The target was a DUF2281 domain-containing protein from Bacteroidota, possibly one domain of a longer chain, and the binder was a nanobody.

Target sequence: MKGIIRYIKNDICAIELQNTFFVIFEDFLGISDVDDIVSGNLESLGETNIRNESKNMDLVGFLDDIYLNEDEAKEKLKS

Starting nanobody: QVQLVESGGGSVQAGGSLRLSCAASGSGSRPLNNGWYRQAPGKQRELVAAINNIGIISYADFVKGRFTISRDNAKNTVYLQMNSLKPEDTAVYYCKAKFLINPNSDEYYDYWGQGTQVTVSS

The two are predicted to dock like this:
Amino acid sequence: MKGIIRYIKNDICAIELQNTFFVIFEDFLGISDVDDIVSGNLESLGETNIRNESKNMDLVGFLDDIYLNEDEAKEKLKS
Amino acid sequence: QVQLVESGGGSVQAGGSLRLSCAASGSGSRPLNNGWYRQAPGKQRELVAAINNIGIISYADFVKGRFTISRDNAKNTVYLQMNSLKPEDTAVYYCKAKFLINPNSDEYYDYWGQGTQVTVSS
Repeated sequence: MKGIIRYIKNDICAIELQNTFFVIFEDFLGISDVDDIVSGNLESLGETNIRNESKNMDLVGFLDDIYLNEDEAKEKLKS
Repeated sequence: QVQLVESGGGSVQAGGSLRLSCAASGSGSRPLNNGWYRQAPGKQRELVAAINNIGIISYADFVKGRFTISRDNAKNTVYLQMNSLKPEDTAVYYCKAKFLINPNSDEYYDYWGQGTQVTVSS
């Protein structure tokens, strides 16, 4: 499953999936940038490893939320 | 004010090794994470390796198996061991550290070193 990082605040990423839903991913290494393409299991909550395809690196982090629309995702980054 | 000082750069033949160090001063706390970046002439700065405050590590594919990032918390120093160096590793290497602005903040600030040159001859 692939997604594009659309928003980041304090290393918390809002990722738009191909199905147009958003997920919230906390990047424990703090290395991702907006517009990076990521891949992996983006539909199971909790600690997970995903791939940053744009940087050719693995990301380690935590999937905090799934099945959000864009407005819900942006609101989650404000908290 | 936090300052980051890189050392250990220099010239080496292809196949050789170098060890870069990045010492942080001016902070009473440890950084949340550290990274090594590099920039060759005419190219964009690119991430090489990263480590966070609990020891989670990632490497870019182009250095995996050749470079090792590590951190000595007692010395507040992060290292990059570079083995099997290639001419394409020639670049200025920068360290980065991310800190909380203060202990009670939810905002982070990035500090960068001034860079150290690594030159690998064929």

The target's site combined loop residues N10, D11, F28 to I31 and K55 with strand residues E47, R51, N56, M57, D58 and V60. All structures and binding changes here were computed, and none was checked by measurement. Numbering runs sequentially along each chain, without an antibody scheme, and residues belong to the binder unless labelled as the target's.

At the start, framework residues L47 and A60 lay against target M57, with L47 also reaching target I31. Framework D61 formed a salt bridge with target R51 and a backbone hydrogen bond with target N56. In CDR2, N52 hydrogen-bonded to the backbone of target F28. Each mutant was built on and compared with the incumbent, the best design so far.

The first mutant, I51->G/K98->T, underperformed in silico. In CDR3, K98 had formed a salt bridge with target D11, which a short, neutral threonine could not replace. CDR2 position 51 only grazed target L29 either way, while N33 in CDR1 traded its hydrogen bond to that leucine's backbone for packing. Either lost bond may have mattered.

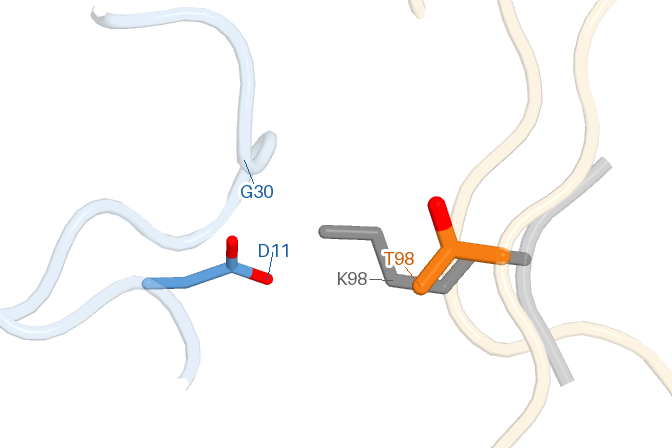
K98->T near target D11 and G30, with the old side chain gray, the new one orange and target residues blue. Here and below, any dashes link polar atoms that lie close in one sampled model; the discussion ignores those that don't recur across predictions.

With A50->G/I57->V/K96->Y, predicted affinity fell. CDR2 position 50 lost its light touch on target I31, neighbouring V57 remained marginal, and CDR3 position 96 stopped brushing target G30. Salt bridges appeared from framework K64 to target D58 and from CDR3's D106 to target K9, so the contacts did not readily explain the decline.

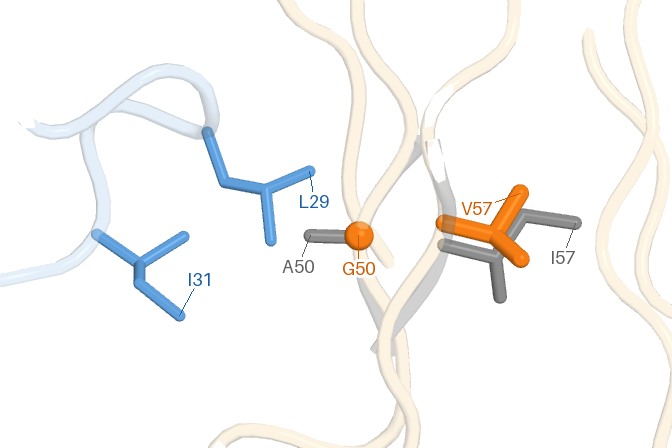
A50->G and I57->V with target L29 and I31.

N33->V/A50->L/S58->L was far less likely to bind, by the model, and could not be placed reliably. N33 and CDR2's S58 had hydrogen-bonded to the backbones of target L29 and D58, respectively. Hydrocarbon side chains cannot make those bonds, and the two leucines may also have crowded the interface.

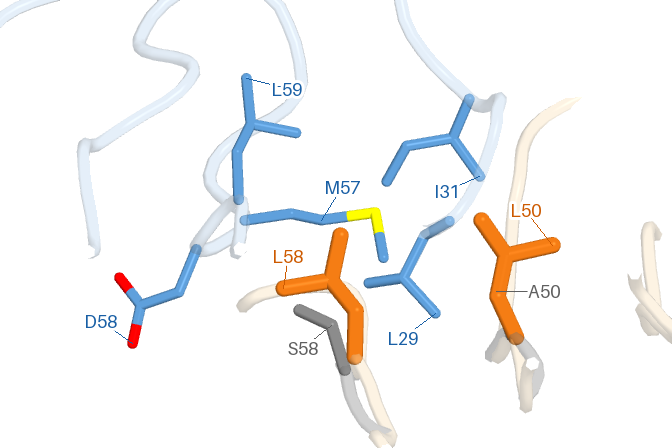
S58->L and A50->L, laid onto the earlier design's pose, with target L29, I31, M57 and D58.

The predicted effect of N33->L/S58->L/K96->R was strongly negative, and the binding mode became uncertain. Position 96 stayed positive and A50 was intact, which cast suspicion on the loss of the same two hydrogen-bonding side chains.

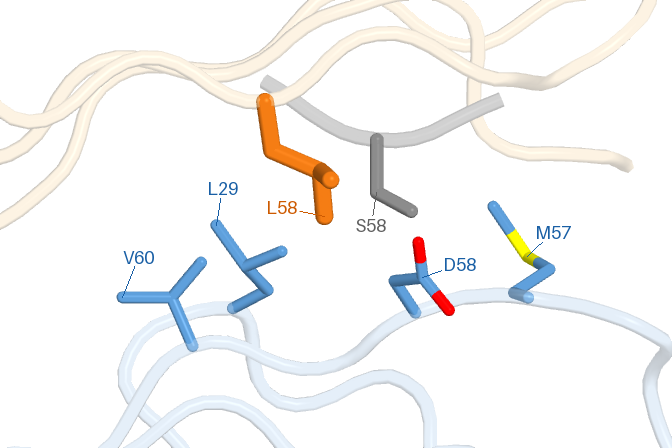
S58->L with target L29, M57, D58 and V60.

S58->K/Y59->T was predicted to be very harmful, leaving no dependable complex. In CDR2, Y59 had only skimmed target N56 and M57. Lysine might seem a good partner for target D58, but serine had bonded to that residue's backbone, at a distance probably too short for lysine.

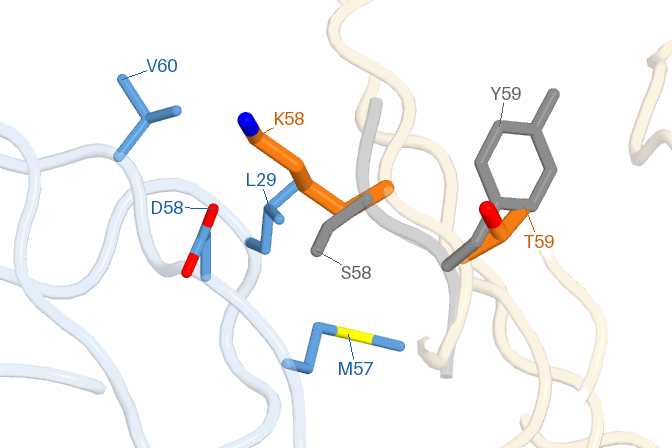
S58->K and Y59->T with target L29, M57, D58 and V60.

For N33->R/N104->E, predicted affinity held about steady. Arginine kept the hydrogen bond to target L29, lay against target L29 and G30, and reached target D11 with a salt bridge. CDR3 position 104 had no lasting contact before or after. K64 paired with target D58, while CDR3's Y108 lost its packing with target N10, so gains and losses may have cancelled.

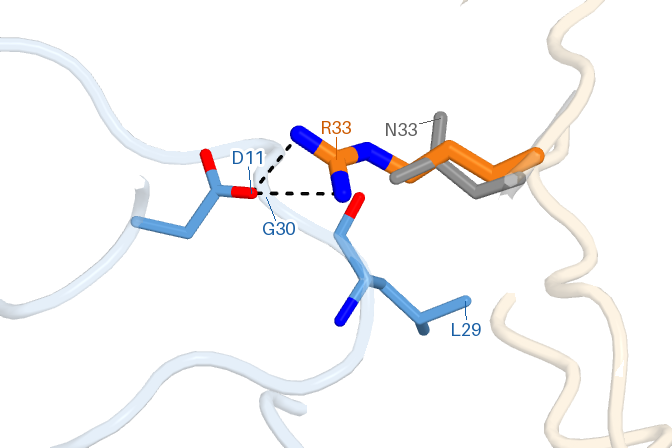
N33->R with target D11, L29 and G30.

The mutant I51->T/I56->V/S58->T underperformed the incumbent in silico. In CDR2, I56 had nestled against target F28, L29 and V60, and the shorter valine lost the phenylalanine, a plausible cost. T51 stayed peripheral. T58 preserved the backbone hydrogen bond through its hydroxyl and added packing with target L29 and M57.

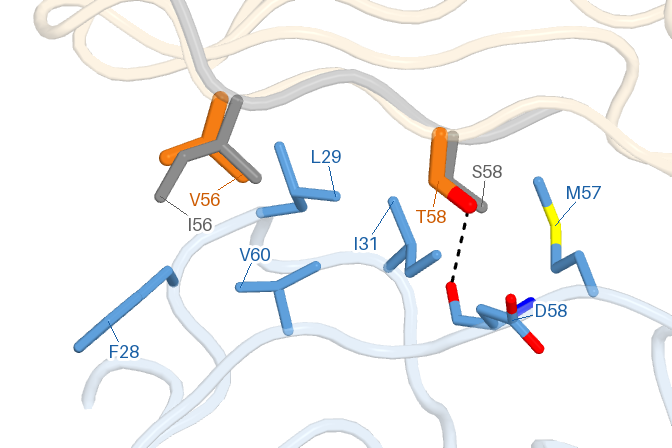
S58->T and I56->V with target F28, L29, M57, D58 and V60.

Predicted affinity fell sharply with S58->K/D106->K, and no trustworthy pose emerged. D106 had made a backbone hydrogen bond with target N10. Its charge reversal may have hurt, but the recurring feature was a long side chain replacing the serine.

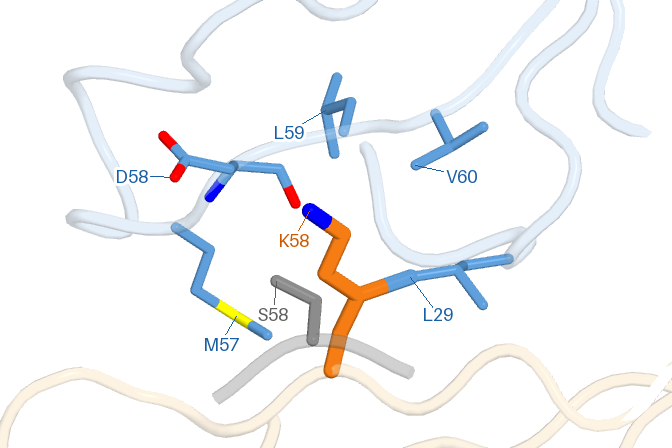
S58->K with target L29, M57, D58 and V60.

I56->W/S58->Q/D106->H underperformed badly in silico, with its placement unresolved. Glutamine can hydrogen-bond, so polarity at position 58 may not suffice without a compact shape. Tryptophan could also have overfilled the space beside target F28, and histidine's part was unclear.

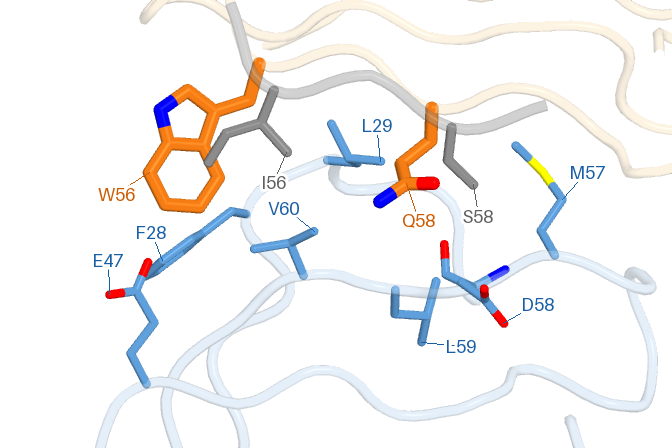
I56->W and S58->Q with target F28, L29, M57, D58 and V60.

By the model, I56->L/S58->Y/K98->Y was much less likely to bind and had no convincing orientation. Tyrosine would carry its hydroxyl far beyond serine's position at 58 and remove the charge facing target D11 at 98. Leucine was the mildest change chemically.

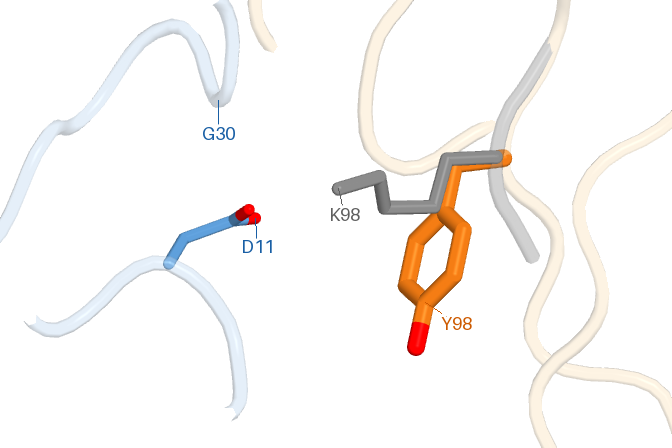
K98->Y, laid onto the earlier design's pose, with target D11 and G30.

I56->L/Y108->F was predicted to be harmless, though no improvement. Leucine retained target F28 and V60 while giving up target L29. Phenylalanine kept tyrosine's contact with target N10 and extended it to target D11, suggesting that the hydroxyl was dispensable here.

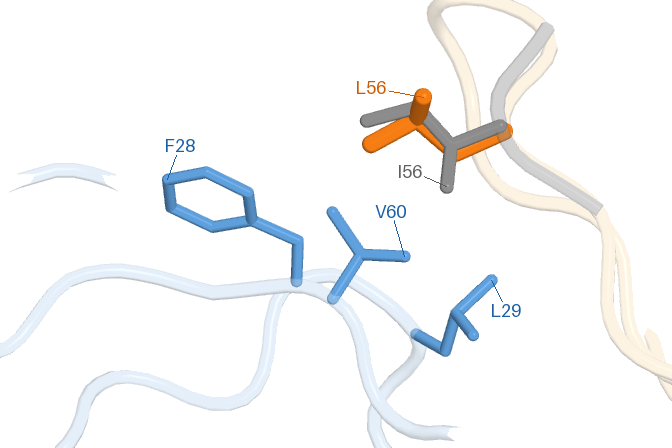
I56->L with target F28, L29 and V60.

For N33->Q/A50->T/Y59->N, the predicted effect was severely negative, and the model settled on no clear complex. Glutamine would shift the amide that had bonded to target L29, threonine would add bulk beside target L29 and I31, and asparagine would remove a ring near target M57. Their contributions could not be separated.

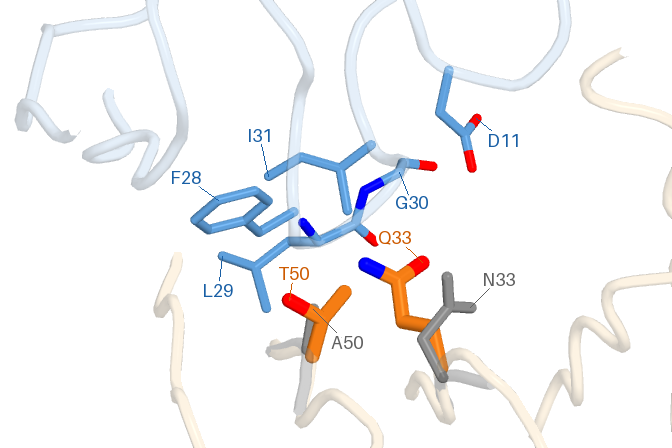
N33->Q and A50->T, laid onto the earlier design's pose, with target D11, F28, L29, G30 and I31.

A50->S/I57->F lowered predicted affinity. Both positions kept their faint contacts, and K64 gained a salt bridge to target D58, so the cause was not evident. A hydroxyl may have been poorly suited to the hydrophobic side chains of target L29 and I31.

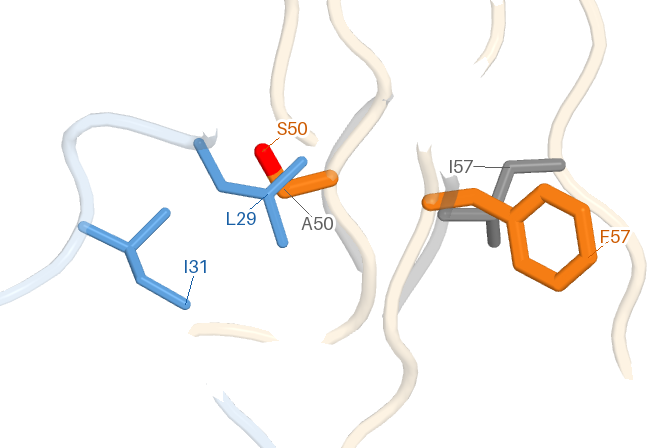
A50->S and I57->F with target L29 and I31.

A50->S/Y108->F was predicted to be highly harmful and yielded no credible pose. Both edits had appeared in mutants that docked, so their old contacts near target L29 and N10 did not explain so large a drop. Still, every mutant that replaced A50 had fared worse.

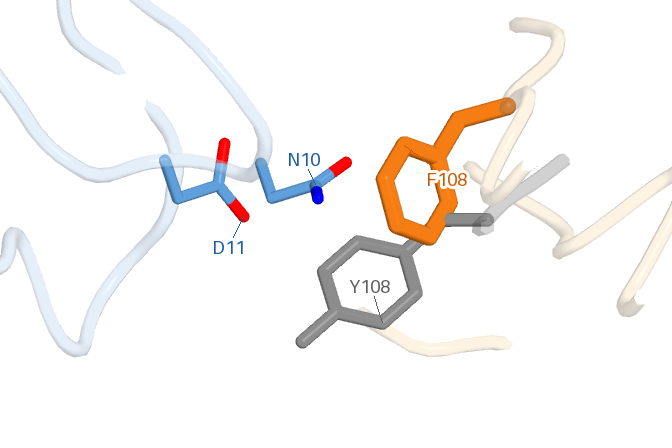
Y108->F with target N10 and D11.

With I56->K/K96->D, predicted affinity dropped steeply and the docking became unreliable. Lysine brought a charge to the hydrophobic patch of target F28, L29 and V60, where shedding water would probably be costly. The charge reversal near target G30 may have added to the damage.

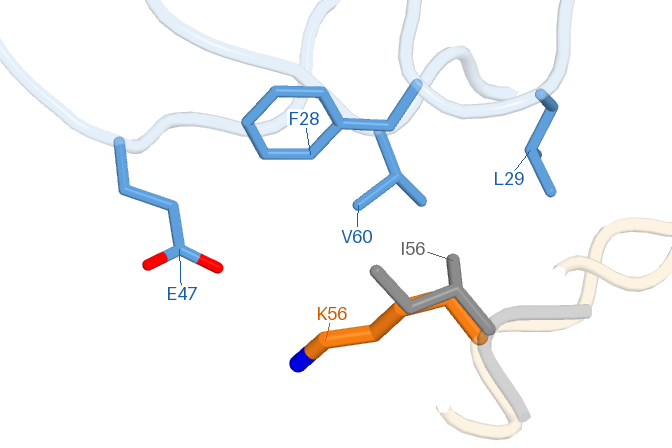
I56->K with target F28, L29, E47 and V60.

S58->L/K98->Y fell far behind the incumbent in silico, without a well-defined complex. It removed both the hydroxyl bonded to target D58 and the charge paired with target D11. Position 58 had now taken leucine, lysine, glutamine and tyrosine, always alongside other edits and always with a large predicted loss.

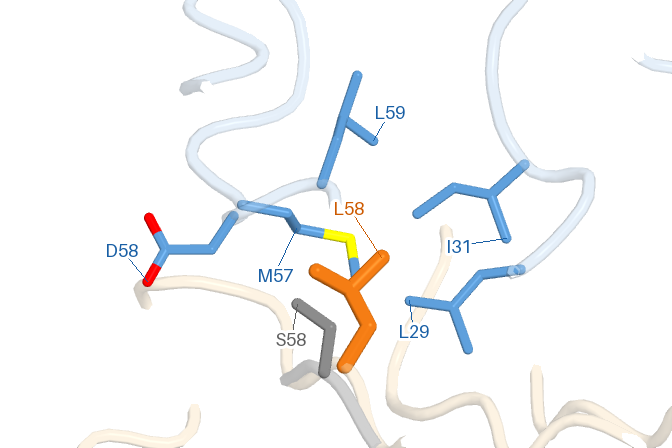
S58->L, laid onto the earlier design's pose, with target L29, I31, M57 and D58.

R30->P/N33->R/Y108->Q outperformed in silico and became the incumbent. R33 rested against target L29 without the old hydrogen bond and took over the salt bridge to target D11 from K98, while K64 paired with target D58. Q108 only brushed target N10 and D11. Position 30 made no lasting contact either way, but proline may have stiffened CDR1. Because N33->R had earlier been part of a neutral mutant, arginine alone was an unlikely explanation.

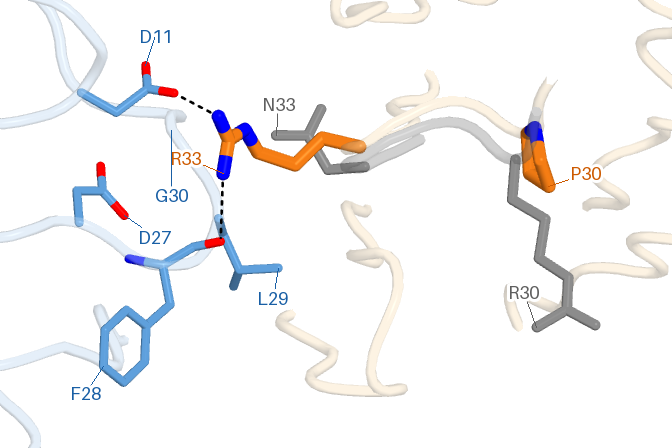
N33->R and R30->P with target D11, D27, F28, L29 and G30.

The predicted effect of R33->N/D106->E was positive, and this mutant was carried forward. The restored asparagine stayed against target L29, K98 regained target D11, and Q108 settled onto target N10. K64 lost its salt bridge and N52 its packing with target L29, while position 106 remained marginal. Target D11 apparently did not need the arginine when lysine could serve it.

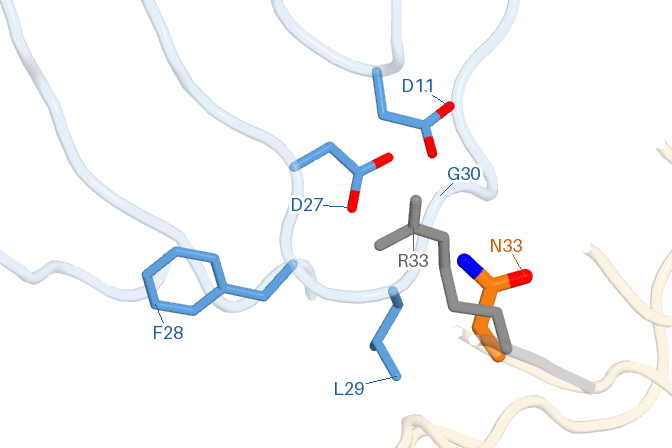
R33->N with target D11, D27, F28, L29 and G30.

With I54->R/E106->D, predicted affinity rose, giving a new incumbent. In CDR2, I54 had made no lasting contact, whereas the long, positive arginine formed a salt bridge with target E47. Position 106 just grazed target N10 as either acid, so the new charge pair was the likelier cause, although it was not tested alone.

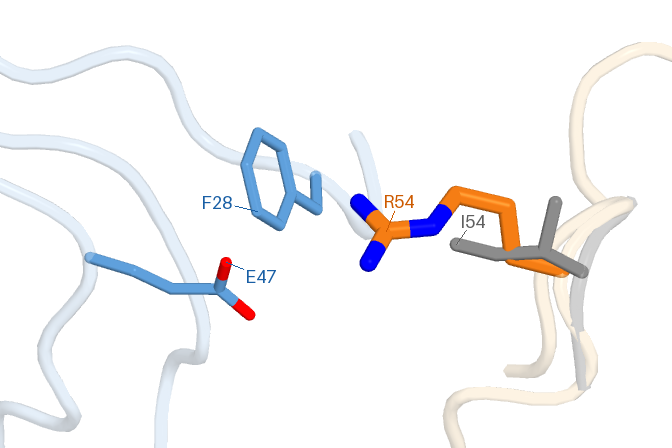
I54->R with target F28 and E47.

That mutant was the best overall, far outperforming the start in silico with a confidently modelled interface. After the reversions at 33 and 106, its net edits were R30->P/I54->R/Y108->Q.

Final nanobody: QVQLVESGGGSVQAGGSLRLSCAASGSGSPPLNNGWYRQAPGKQRELVAAINNRGIISYADFVKGRFTISRDNAKNTVYLQMNSLKPEDTAVYYCKAKFLINPNSDEQYDYWGQGTQVTVSS

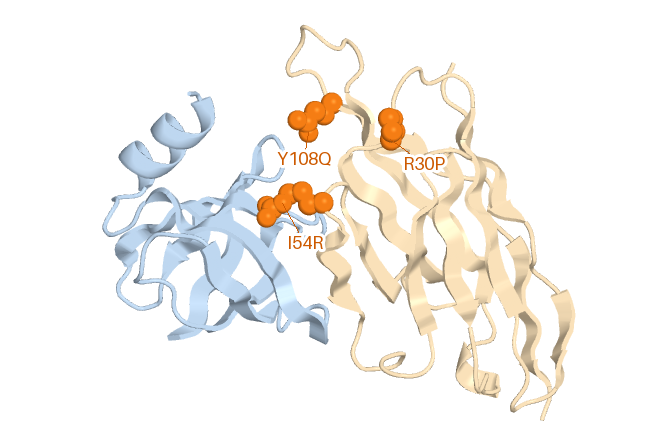
The whole final complex, with the target pale blue, the binder pale orange and side chains that differ from the start as orange spheres.

For this target, the predictions favored a close-fitting hydrophobic centre. That meant isoleucine or leucine at 56 against target F28 and V60, L47 against target I31 and M57, and the small A50 and N33 beside target L29. They favored short polar side chains for bonding to the target's backbone, with N52 at target F28 and especially S58 at target D58.

Around that centre, they favored complementary charges: R54 for target E47, K98 or another positive partner for target D11, and D61 for target R51. Glutamine at 108 covered target N10, and proline at 30 accompanied the gains without a steady contact. L47, N52 and D61 were never varied, and K64 ended close to the like-charged target R51, a possible liability. With the caution that edits always came in groups, the predictions argued against long or bulky side chains at 58, replacing A50, shrinking, charging or greatly enlarging position 56, and leaving target D11 without a positive partner.